Biochemist: The target is a PadR-like family transcriptional regulator from Gimesia, possibly just one domain of it: MLPNLTHLQFFVLSVLLDGQKSGREVRDLLATKHGQKKTLAAFYQLMSRLEESGMVKGWYESKHVEGVTIKERRYEILGSGIKAVEVQESFYSNVSSELNFGGAT

The starting antibody Fv, numbered sequentially along each chain, is: VH: QVQLQQPGAELVRPGASVKLSCKASGYTFTGYFMNWFKQRPDQGLEWIGRIYPGLGITHYNQKFKDKAILTVDRSSSTAYMQLSSLTSEDSAVYYCTRGLFDNDIVDAFAYWGQGTSVTVSS VL: DVVMTQTPLSLPVSLGDQASISCRSSQTLVGSSPYTYLHWYLQKPGQSPKLLIYKVSNRASGVPDRFSGSGSGTDFTLKISRVEAEDLGVYFCSQANSNLVTFGGGTKLEIK

Computed backbone of the complex, before any changes:
């Protein structure tokens, strides 16, 4: 209904559709698949805004890696996040159909 | 006028399965997570999981991932929870619920079904 | 898991009394997310739970102003300024700041 997602927000929400992920996993996907390298601070500010809007739920889990305990922030998409993705996808689909770059088909 | 309709009671045998229904009305069924809770008198409310009917996305409490399967029928606006391998520990009231808002209010459950009382008896 | 501990388990009152119900979390809810998702419910006998207070102190629609919530960190309180007969039942707190939604064990508000 009122989709004001940045392209980056849309990407983050989209990668969370298939399950919860760590902040590291999401940040790595931004870098490798979208070419978007973000500083740690900029990335977690992005995620914090998605949490503030109720689009994702974030929490800490402890993880034991090679004898060291690490706190890892994990994220899960919420209903309003899924709705925002659906609305934004519909908008992109409509714009794409109007552009008609392929000529006659 | 959000309404969630559940059958009142189910009597089942140990080892069997049961499929509980929750028929929704008064809102866009596919646009909101449906949540499920278990309540026993001595143990309060336990969150089982939720399903987003529009895409079939599920999130489970790990305690229940081998006990409960959440599904929906979009055409009838009905959510289902199947409970398997029933034991006396599964005797409880089961609720379907929907949250108050999807924005800055997370997991505040304002809309509840009447509850289905499941009795597992030998 | 975040364990929610309520006290007292039973709270006998006379109508018109003030009542106070405590809820303590096993982990601080401050700093775990942008908001404290601590909610309160009332369940009357034979009925479904009813949302009373969301995010610590916000009354849900239709809830009288004699209900108030407060607290921070690990300690949260629901107060009823003057108990009426319709207020009797079991009160639950819940948290949604962790992976799971977890509920307290309940506090039964009942007549002396």
């Amino acid at each position: 209904m009122l989709p004001n997602l940045t392209h980056l927000q849309f990407f983050v929400l989209s990668v969370l559709l298939d399950g919860q992920k760590s902040g590291r996993e999401v940040r790595d996907l931004l870098a490798t698949k979208h070419g978007q390298k973000k500083t740690l601070a900029a990335f977690y500010q992005l995620m914090s805004r998605l949490e503030e809007s109720g689009m994702v739920k974030g929490w800490y889990e402890s993880k034991h890696v090679e004898g060291v305990t690490i706190k890892e922030r994990r994220y899960e998409i919420l209903g309003s996040g899924i709705k925002a993705v659906e609305v934004q996808e519909s908008f992109y689909s409509n714009v794409s159909s109007e552009l008609n770059f392929g000529g006659a088909t | 006028q959000v309404q969630l309709q559940q059958p009142g009671a189910e009597l089942v045998r140990p080892g069997a399965s049961v499929k509980l229904s929750c028929k929704a009305s008064g809102y866009t069924f596919t646009g909101y997570f449906m949540n499920w809770f278990k309540q026993r008198p001595d143990q309060g409310l336990e969150w089982i999981g939720r399903i987003y009917p529009g895409l079939g996305i599920t999130h489970y409490n790990q305690k229940f991932k081998d006990k409960a399967i959440l599904t929906v029928d979009r055409s009838s606006s009905t959510a289902y929870m199947q409970l398997s391998s029933l034991t006396s520990e599964d005797s409880a009231v089961y609720y379907c619920t929907r949250g108050l808002f999807d924005n800055d209010i997370v997991d505040a459950f304002a809309y509840w079904g009447q509850g289905t009382s499941v009795t597992v008896s030998s | 898991d975040v364990v929610m501990t309520q006290t007292p388990l039973s709270l006998p009152v006379s109508l018109g009394d003030q009542a106070s119900i405590s809820c303590r979390s096993s982990q601080t809810l401050v700093g775990s997310s942008p908001y404290t998702y601590l909610h309160w419910y009332l369940q009357k006998p034979g009925q479904s739970p009813k949302l009373l207070i969301y995010k610590v102190s916000n009354r849900a629609s239709g809830v009288p102003d004699r209900f108030s919530g407060s607290g921070s960190g690990t300690d949260f309180t629901l107060k009823i300024s003057r108990v009426e007969a319709e207020d009797l039942g079991v009160y639950f707190c819940s948290q949604a700041n962790s992976n799971l939604v977890t509920f307290g064990g309940g506090t039964k508000l009942e007549i002396k």

Structural biologist: The structures and binding effects, however plausible, are all computed rather than measured.

Biochemist: Is heavy-chain Tyr52Glu + His59Tyr a better binder, a worse one, or equivalent?

Structural biologist: A far worse predicted binder, with no reliable docking. In the starting design's CDR-H2, Tyr52 rests against target Ile82 and Glu86 and hydrogen-bonds to the latter, while His59 hydrogen-bonds to target Glu76. Placing a glutamate beside Glu86 may cause repulsion, though either substitution could be responsible.

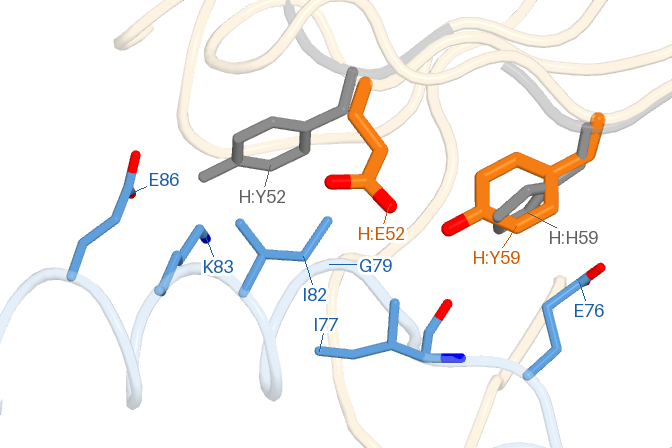
Heavy-chain Tyr52Glu + His59Tyr overlaid on the earlier pose near target Glu76, Ile82 and Glu86, with old side chains gray, new ones orange and target residues blue. Each close-up shows one of several predicted models, with close polar atoms joined by dashes; the text follows the consensus of the predictions, so the two can differ.

Biochemist: With light-chain Ser33Thr + Leu100Met, would binding get stronger?

Structural biologist: No, it is predicted to weaken sharply, leaving the placement uncertain. Ser33 in CDR-L1 only grazes target Glu51 and Arg73, and Leu100 in CDR-L3 grazes target Lys57. Such faint contacts don't explain the loss.

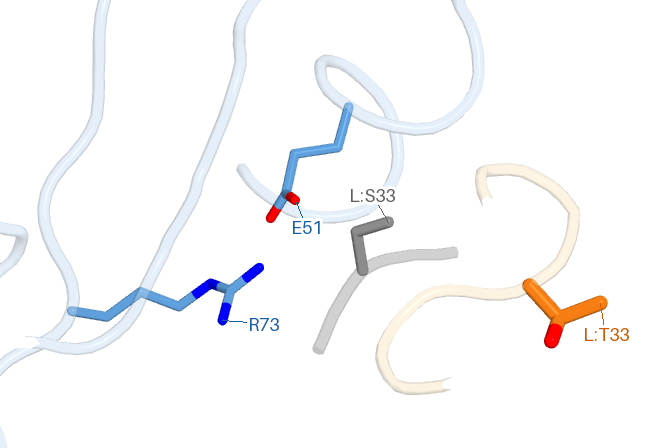
Light-chain Ser33Thr overlaid on the earlier pose, beside target Glu51 and Arg73.

Biochemist: How would binding shift with heavy-chain Asp102Ala + light-chain Leu100Ser?

Structural biologist: It would likely weaken greatly in the model, and the antibody docks differently. Asp102 in CDR-H3 gives up a salt bridge to target Lys83, and neither new residue keeps a steady contact. With both changed, we can't blame that bridge.

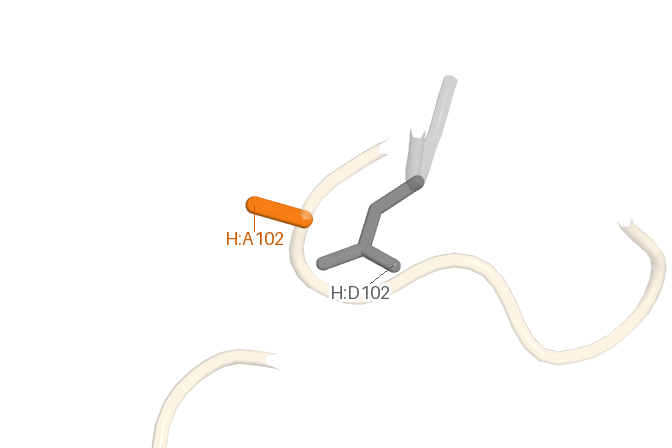
Heavy-chain Asp102Ala, with the old binder overlaid on the new pose and no target residue close enough to draw.

Biochemist: Is the effect of light-chain Asn97Thr positive, negative, or null?

Structural biologist: Strongly negative in the prediction, with no convincing complex. Asn97 merely brushes target Lys57, Gly58 and Trp59, but its neighbors, light-chain Ala96 and Ser98, both make backbone hydrogen bonds with Lys57. A branched threonine might distort that stretch of CDR-L3.

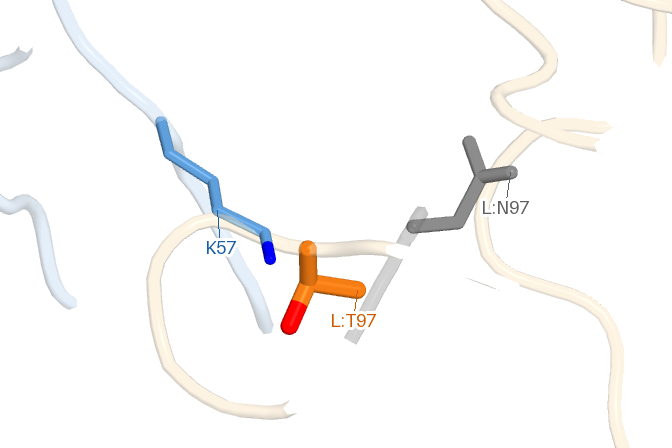
Light-chain Asn97Thr overlaid on the earlier pose, beside target Lys57.

Biochemist: What does heavy-chain Tyr52Glu + light-chain Val101Phe do to affinity?

Structural biologist: Predicted affinity falls steeply, and the docking is unreliable. Val101 has no persistent target contact, whereas Tyr52 provides packing and the hydrogen bond to target Glu86. Tyr52Glu is again suspect, though not isolated.

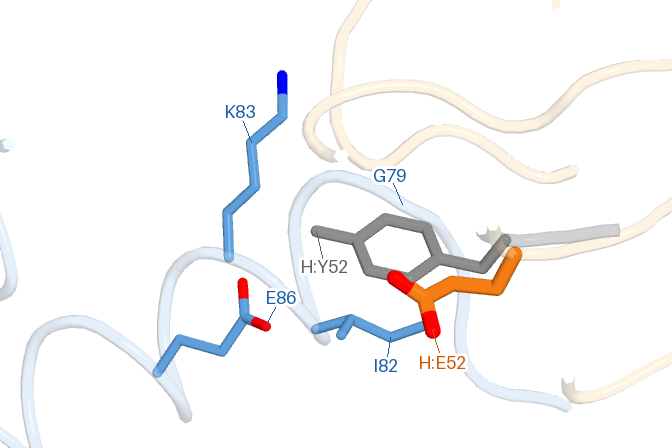
Heavy-chain Tyr52Glu overlaid on the earlier pose, near target Ile82 and Glu86.

Biochemist: Is light-chain Gly31Met + Pro34Arg a gain or a loss?

Structural biologist: Seemingly a large loss, with no dependable pose predicted. Gly31 grazes target Tyr60, and Pro34 lies against target Glu51 and Glu52. Arginine looks suited to those acids, but two long side chains replacing glycine and proline may reshape CDR-L1.

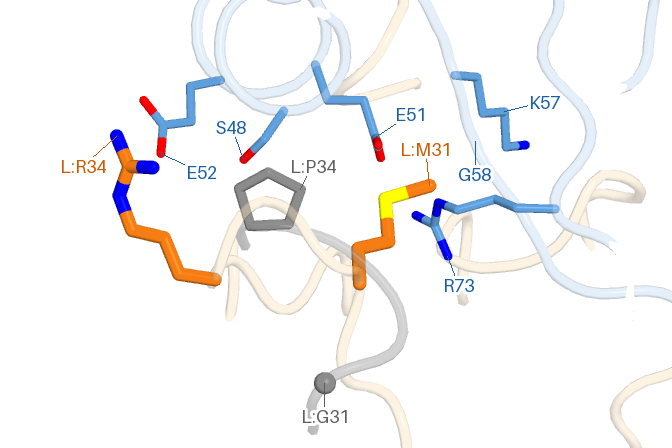
Light-chain Gly31Met + Pro34Arg overlaid on the earlier pose, near target Glu51, Glu52 and Arg73.

Biochemist: Is heavy-chain Asp102Asn + light-chain Pro34Ala better, worse, or equivalent?

Structural biologist: About equivalent, as modelled. Asn102 trades the salt bridge for packing on target Gly79 and a main-chain hydrogen bond with target Ser80, while Ala34 loses proline's contacts. Heavy-chain Leu55 settles against target Ile82, but backbone hydrogen bonds from heavy-chain Gly31 to target Lys83 and light-chain Ser32 to target Arg73 disappear. Gains and losses may cancel, and the starting design remains the running best.

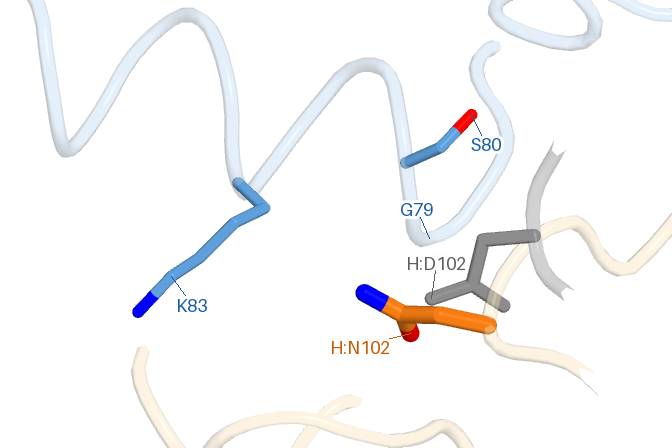
Heavy-chain Asp102Asn beside target Gly79, Ser80 and Lys83.

Biochemist: Would heavy-chain Leu55Phe + light-chain Ser32Pro strengthen binding?

Structural biologist: No, it is expected to weaken instead. Phe55 packs against target Leu17, Ile82 and Glu86, which leucine only skims. However, Pro32 swaps the backbone hydrogen bond with target Arg73 for contact with target Glu51. Light-chain Pro34 also leaves target Glu51 and Glu52, and heavy-chain Val106 leaves target Leu78. Those losses may outweigh the added packing.

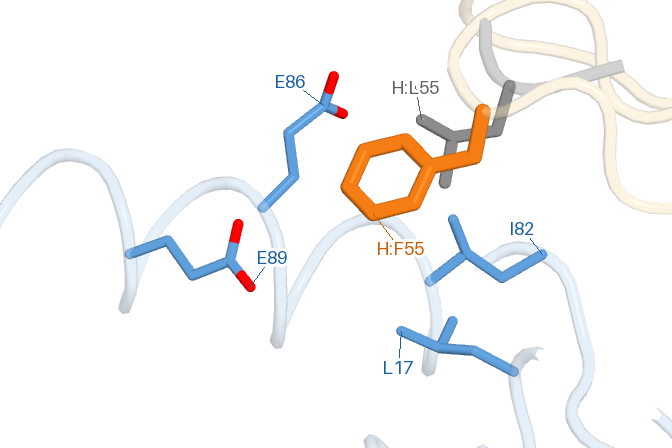
Heavy-chain Leu55Phe among target Leu17, Ile82, Glu86 and Glu89.

Biochemist: How would binding shift with heavy-chain Asp102Ser?

Structural biologist: It is predicted to strengthen, making this the running best. Ser102 only brushes target Gly79 and Ser80, and both the salt bridge and heavy-chain Gly31's hydrogen bond to target Lys83 vanish. Meanwhile, light-chain Ser33 gains a hydrogen bond to the backbone of target Gly58. Perhaps a small, neutral polar residue lets the antibody seat better; the bridge is evidently dispensable.

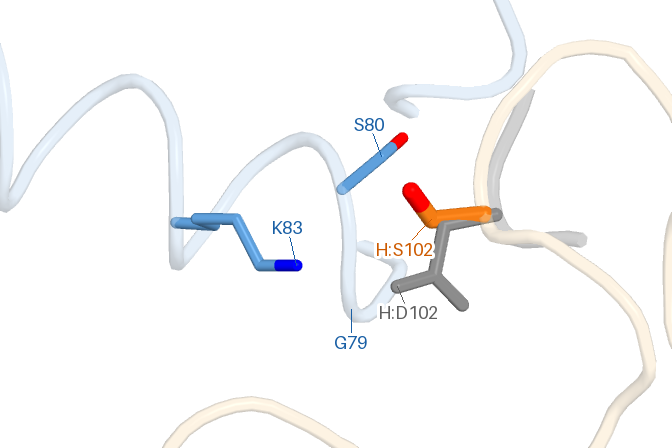
Heavy-chain Asp102Ser beside target Gly79, Ser80 and Lys83.

Biochemist: With Ser102 carried forward, is heavy-chain Ile57Ala positive, negative, or null?

Structural biologist: Heavily negative by prediction, with no trustworthy placement. Ile57 in CDR-H2 covers target Leu17 and Ile82, a hydrophobic patch formed by two helices. Alanine is probably too short to bury it.

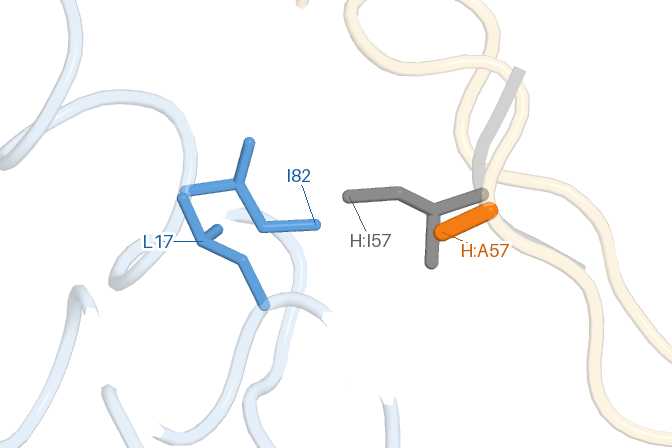
Heavy-chain Ile57Ala overlaid on the earlier pose, beside target Leu17 and Ile82.

Biochemist: How does heavy-chain Tyr52His + Asp104Glu affect affinity?

Structural biologist: Computed affinity drops sharply, and no clear pose emerges. Tyr52 now lies on target Gly79 and Ile82, still bonding to target Glu86, while Asp104 hardly reaches target Glu52. Histidine may be too short to replace tyrosine, although Glu104 could contribute.

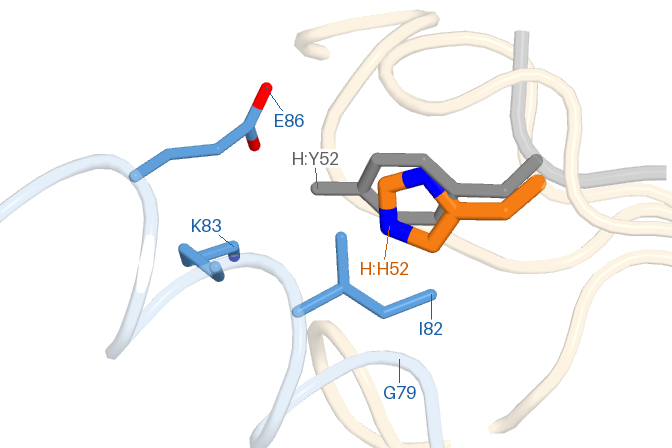
Heavy-chain Tyr52His overlaid on the earlier pose, near target Gly79, Ile82 and Glu86.

Biochemist: Is heavy-chain Tyr52Phe a gain or a loss?

Structural biologist: Seemingly a major loss, as the predicted docking becomes unreliable. Phenylalanine keeps the ring and removes only the hydroxyl, suggesting that the hydrogen bond to target Glu86 is a key anchor.

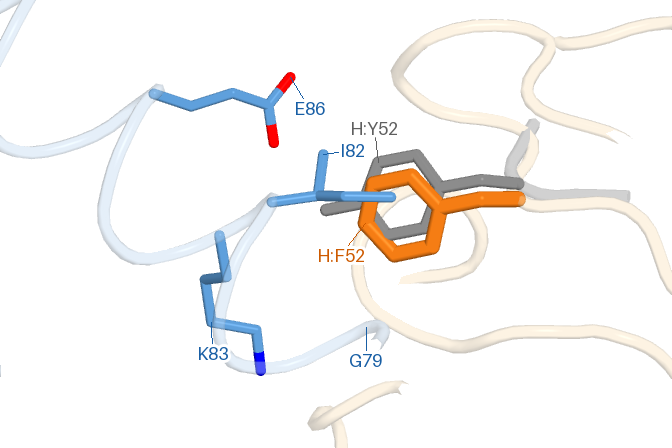
Heavy-chain Tyr52Phe overlaid on the earlier pose, near target Gly79, Ile82 and Glu86.

Biochemist: Is heavy-chain Leu55Arg + light-chain Asn99Gln better, worse, or equivalent?

Structural biologist: A better predicted binder, and the new running best. Arg55 keeps leucine's contact with target Ile82, adds packing on target Glu86 and forms a salt bridge with target Glu89, plausibly suiting this partly acidic helix. Gln99 stays against target Trp59 and adds a backbone hydrogen bond with target Lys57. Heavy-chain His59 and Phe101 also gain packing on target Ile77 and Ser80, respectively. Either substitution could account for the gain, and both carry forward.

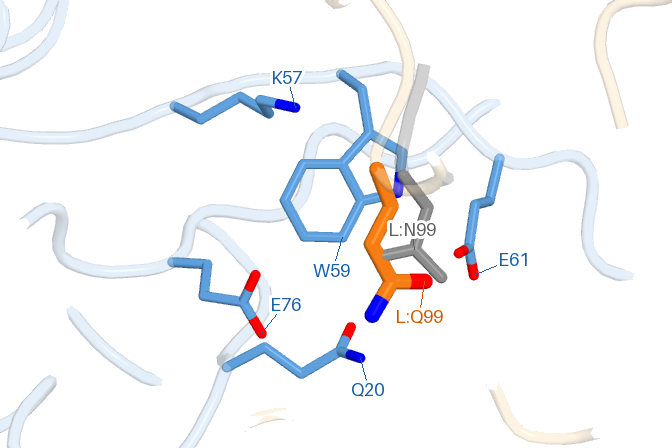
Light-chain Asn99Gln near target Lys57 and Trp59.

Biochemist: Would heavy-chain Tyr32Asp make binding stronger?

Structural biologist: No, predicted binding stays about the same, so Tyr32 remains. This CDR-H1 residue now only skims target Lys83, and aspartate just grazes target Gly79, forming no salt bridge. Heavy-chain Asn103 loses its packing on target Ser53, apparently at little cost.

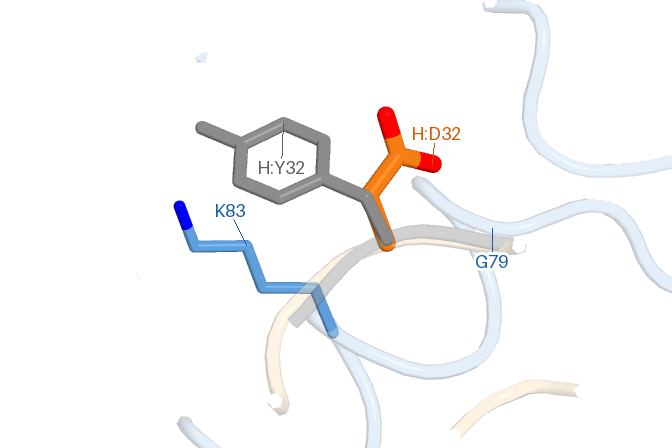
Heavy-chain Tyr32Asp near target Gly79 and Lys83.

Biochemist: How would binding shift with heavy-chain Tyr52Ile + light-chain Ser98Met?

Structural biologist: It would likely weaken drastically, with no credible complex modelled. Isoleucine cannot supply Tyr52's hydrogen bond to target Glu86, and methionine might disturb Ser98's backbone bond with target Lys57. Their effects can't be separated here.

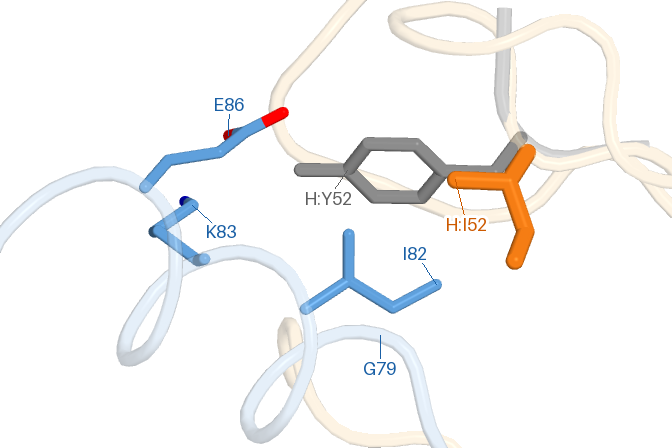
Heavy-chain Tyr52Ile overlaid on the earlier pose, near target Gly79, Ile82 and Glu86.

Biochemist: Is light-chain Ala96Val positive, negative, or null?

Structural biologist: Markedly negative as computed, leaving the docking uncertain. Ala96 hydrogen-bonds to target Lys57 through the backbone. Valine could do that in principle, so its extra bulk may be crowding the loop.

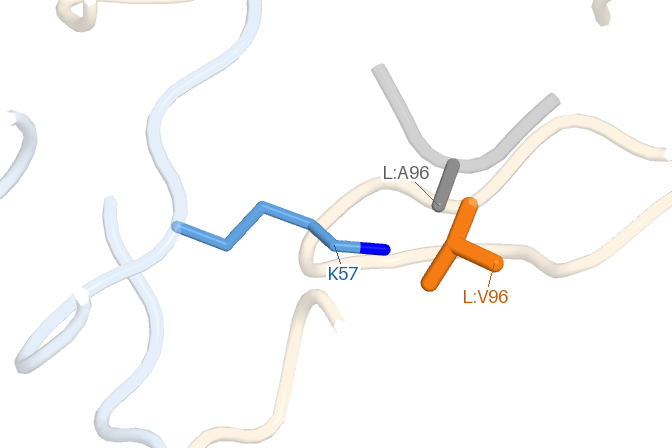
Light-chain Ala96Val overlaid on the earlier pose, beside target Lys57.

Biochemist: Which design is best overall?

Structural biologist: The one carrying heavy-chain Leu55Arg + Asp102Ser + light-chain Asn99Gln. It has a confidently modelled interface and is predicted to bind better than the starting design: VH: QVQLQQPGAELVRPGASVKLSCKASGYTFTGYFMNWFKQRPDQGLEWIGRIYPGRGITHYNQKFKDKAILTVDRSSSTAYMQLSSLTSEDSAVYYCTRGLFSNDIVDAFAYWGQGTSVTVSS VL: DVVMTQTPLSLPVSLGDQASISCRSSQTLVGSSPYTYLHWYLQKPGQSPKLLIYKVSNRASGVPDRFSGSGSGTDFTLKISRVEAEDLGVYFCSQANSQLVTFGGGTKLEIK

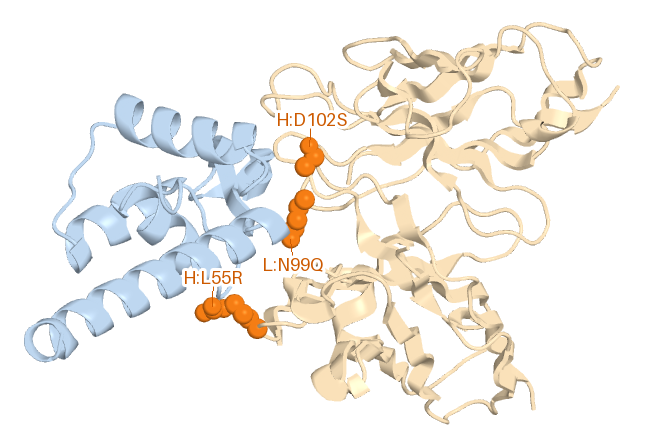
The whole final complex, with the target pale blue, the binder pale orange and side chains differing from the start as orange spheres.

Biochemist: What does this target want from a binder?

Structural biologist: On the heavy chain, the predictions favor Tyr52, with its ring on target Ile82 and its hydroxyl at target Glu86, and a sizeable hydrophobic residue like Ile57 over target Leu17 and Ile82. They prefer serine to aspartate at 102. They also favor heavy-chain Arg55, reaching target Glu89, together with light-chain Gln99 on target Trp59.

Target Lys57 is the other hub, held by backbone hydrogen bonds with light-chain Ala96, Ser98 and Gln99 and a salt bridge with heavy-chain Asp107. Heavy-chain Arg50 pairs with target Glu76, and heavy-chain Phe33 and Val106 cover target Leu78, though those three residues and Asp107 are never varied.

The predictions argue against replacing heavy-chain Tyr52, trimming heavy-chain Ile57 to alanine, or putting branched side chains at light-chain 96 or 97, where even modest changes appear costly.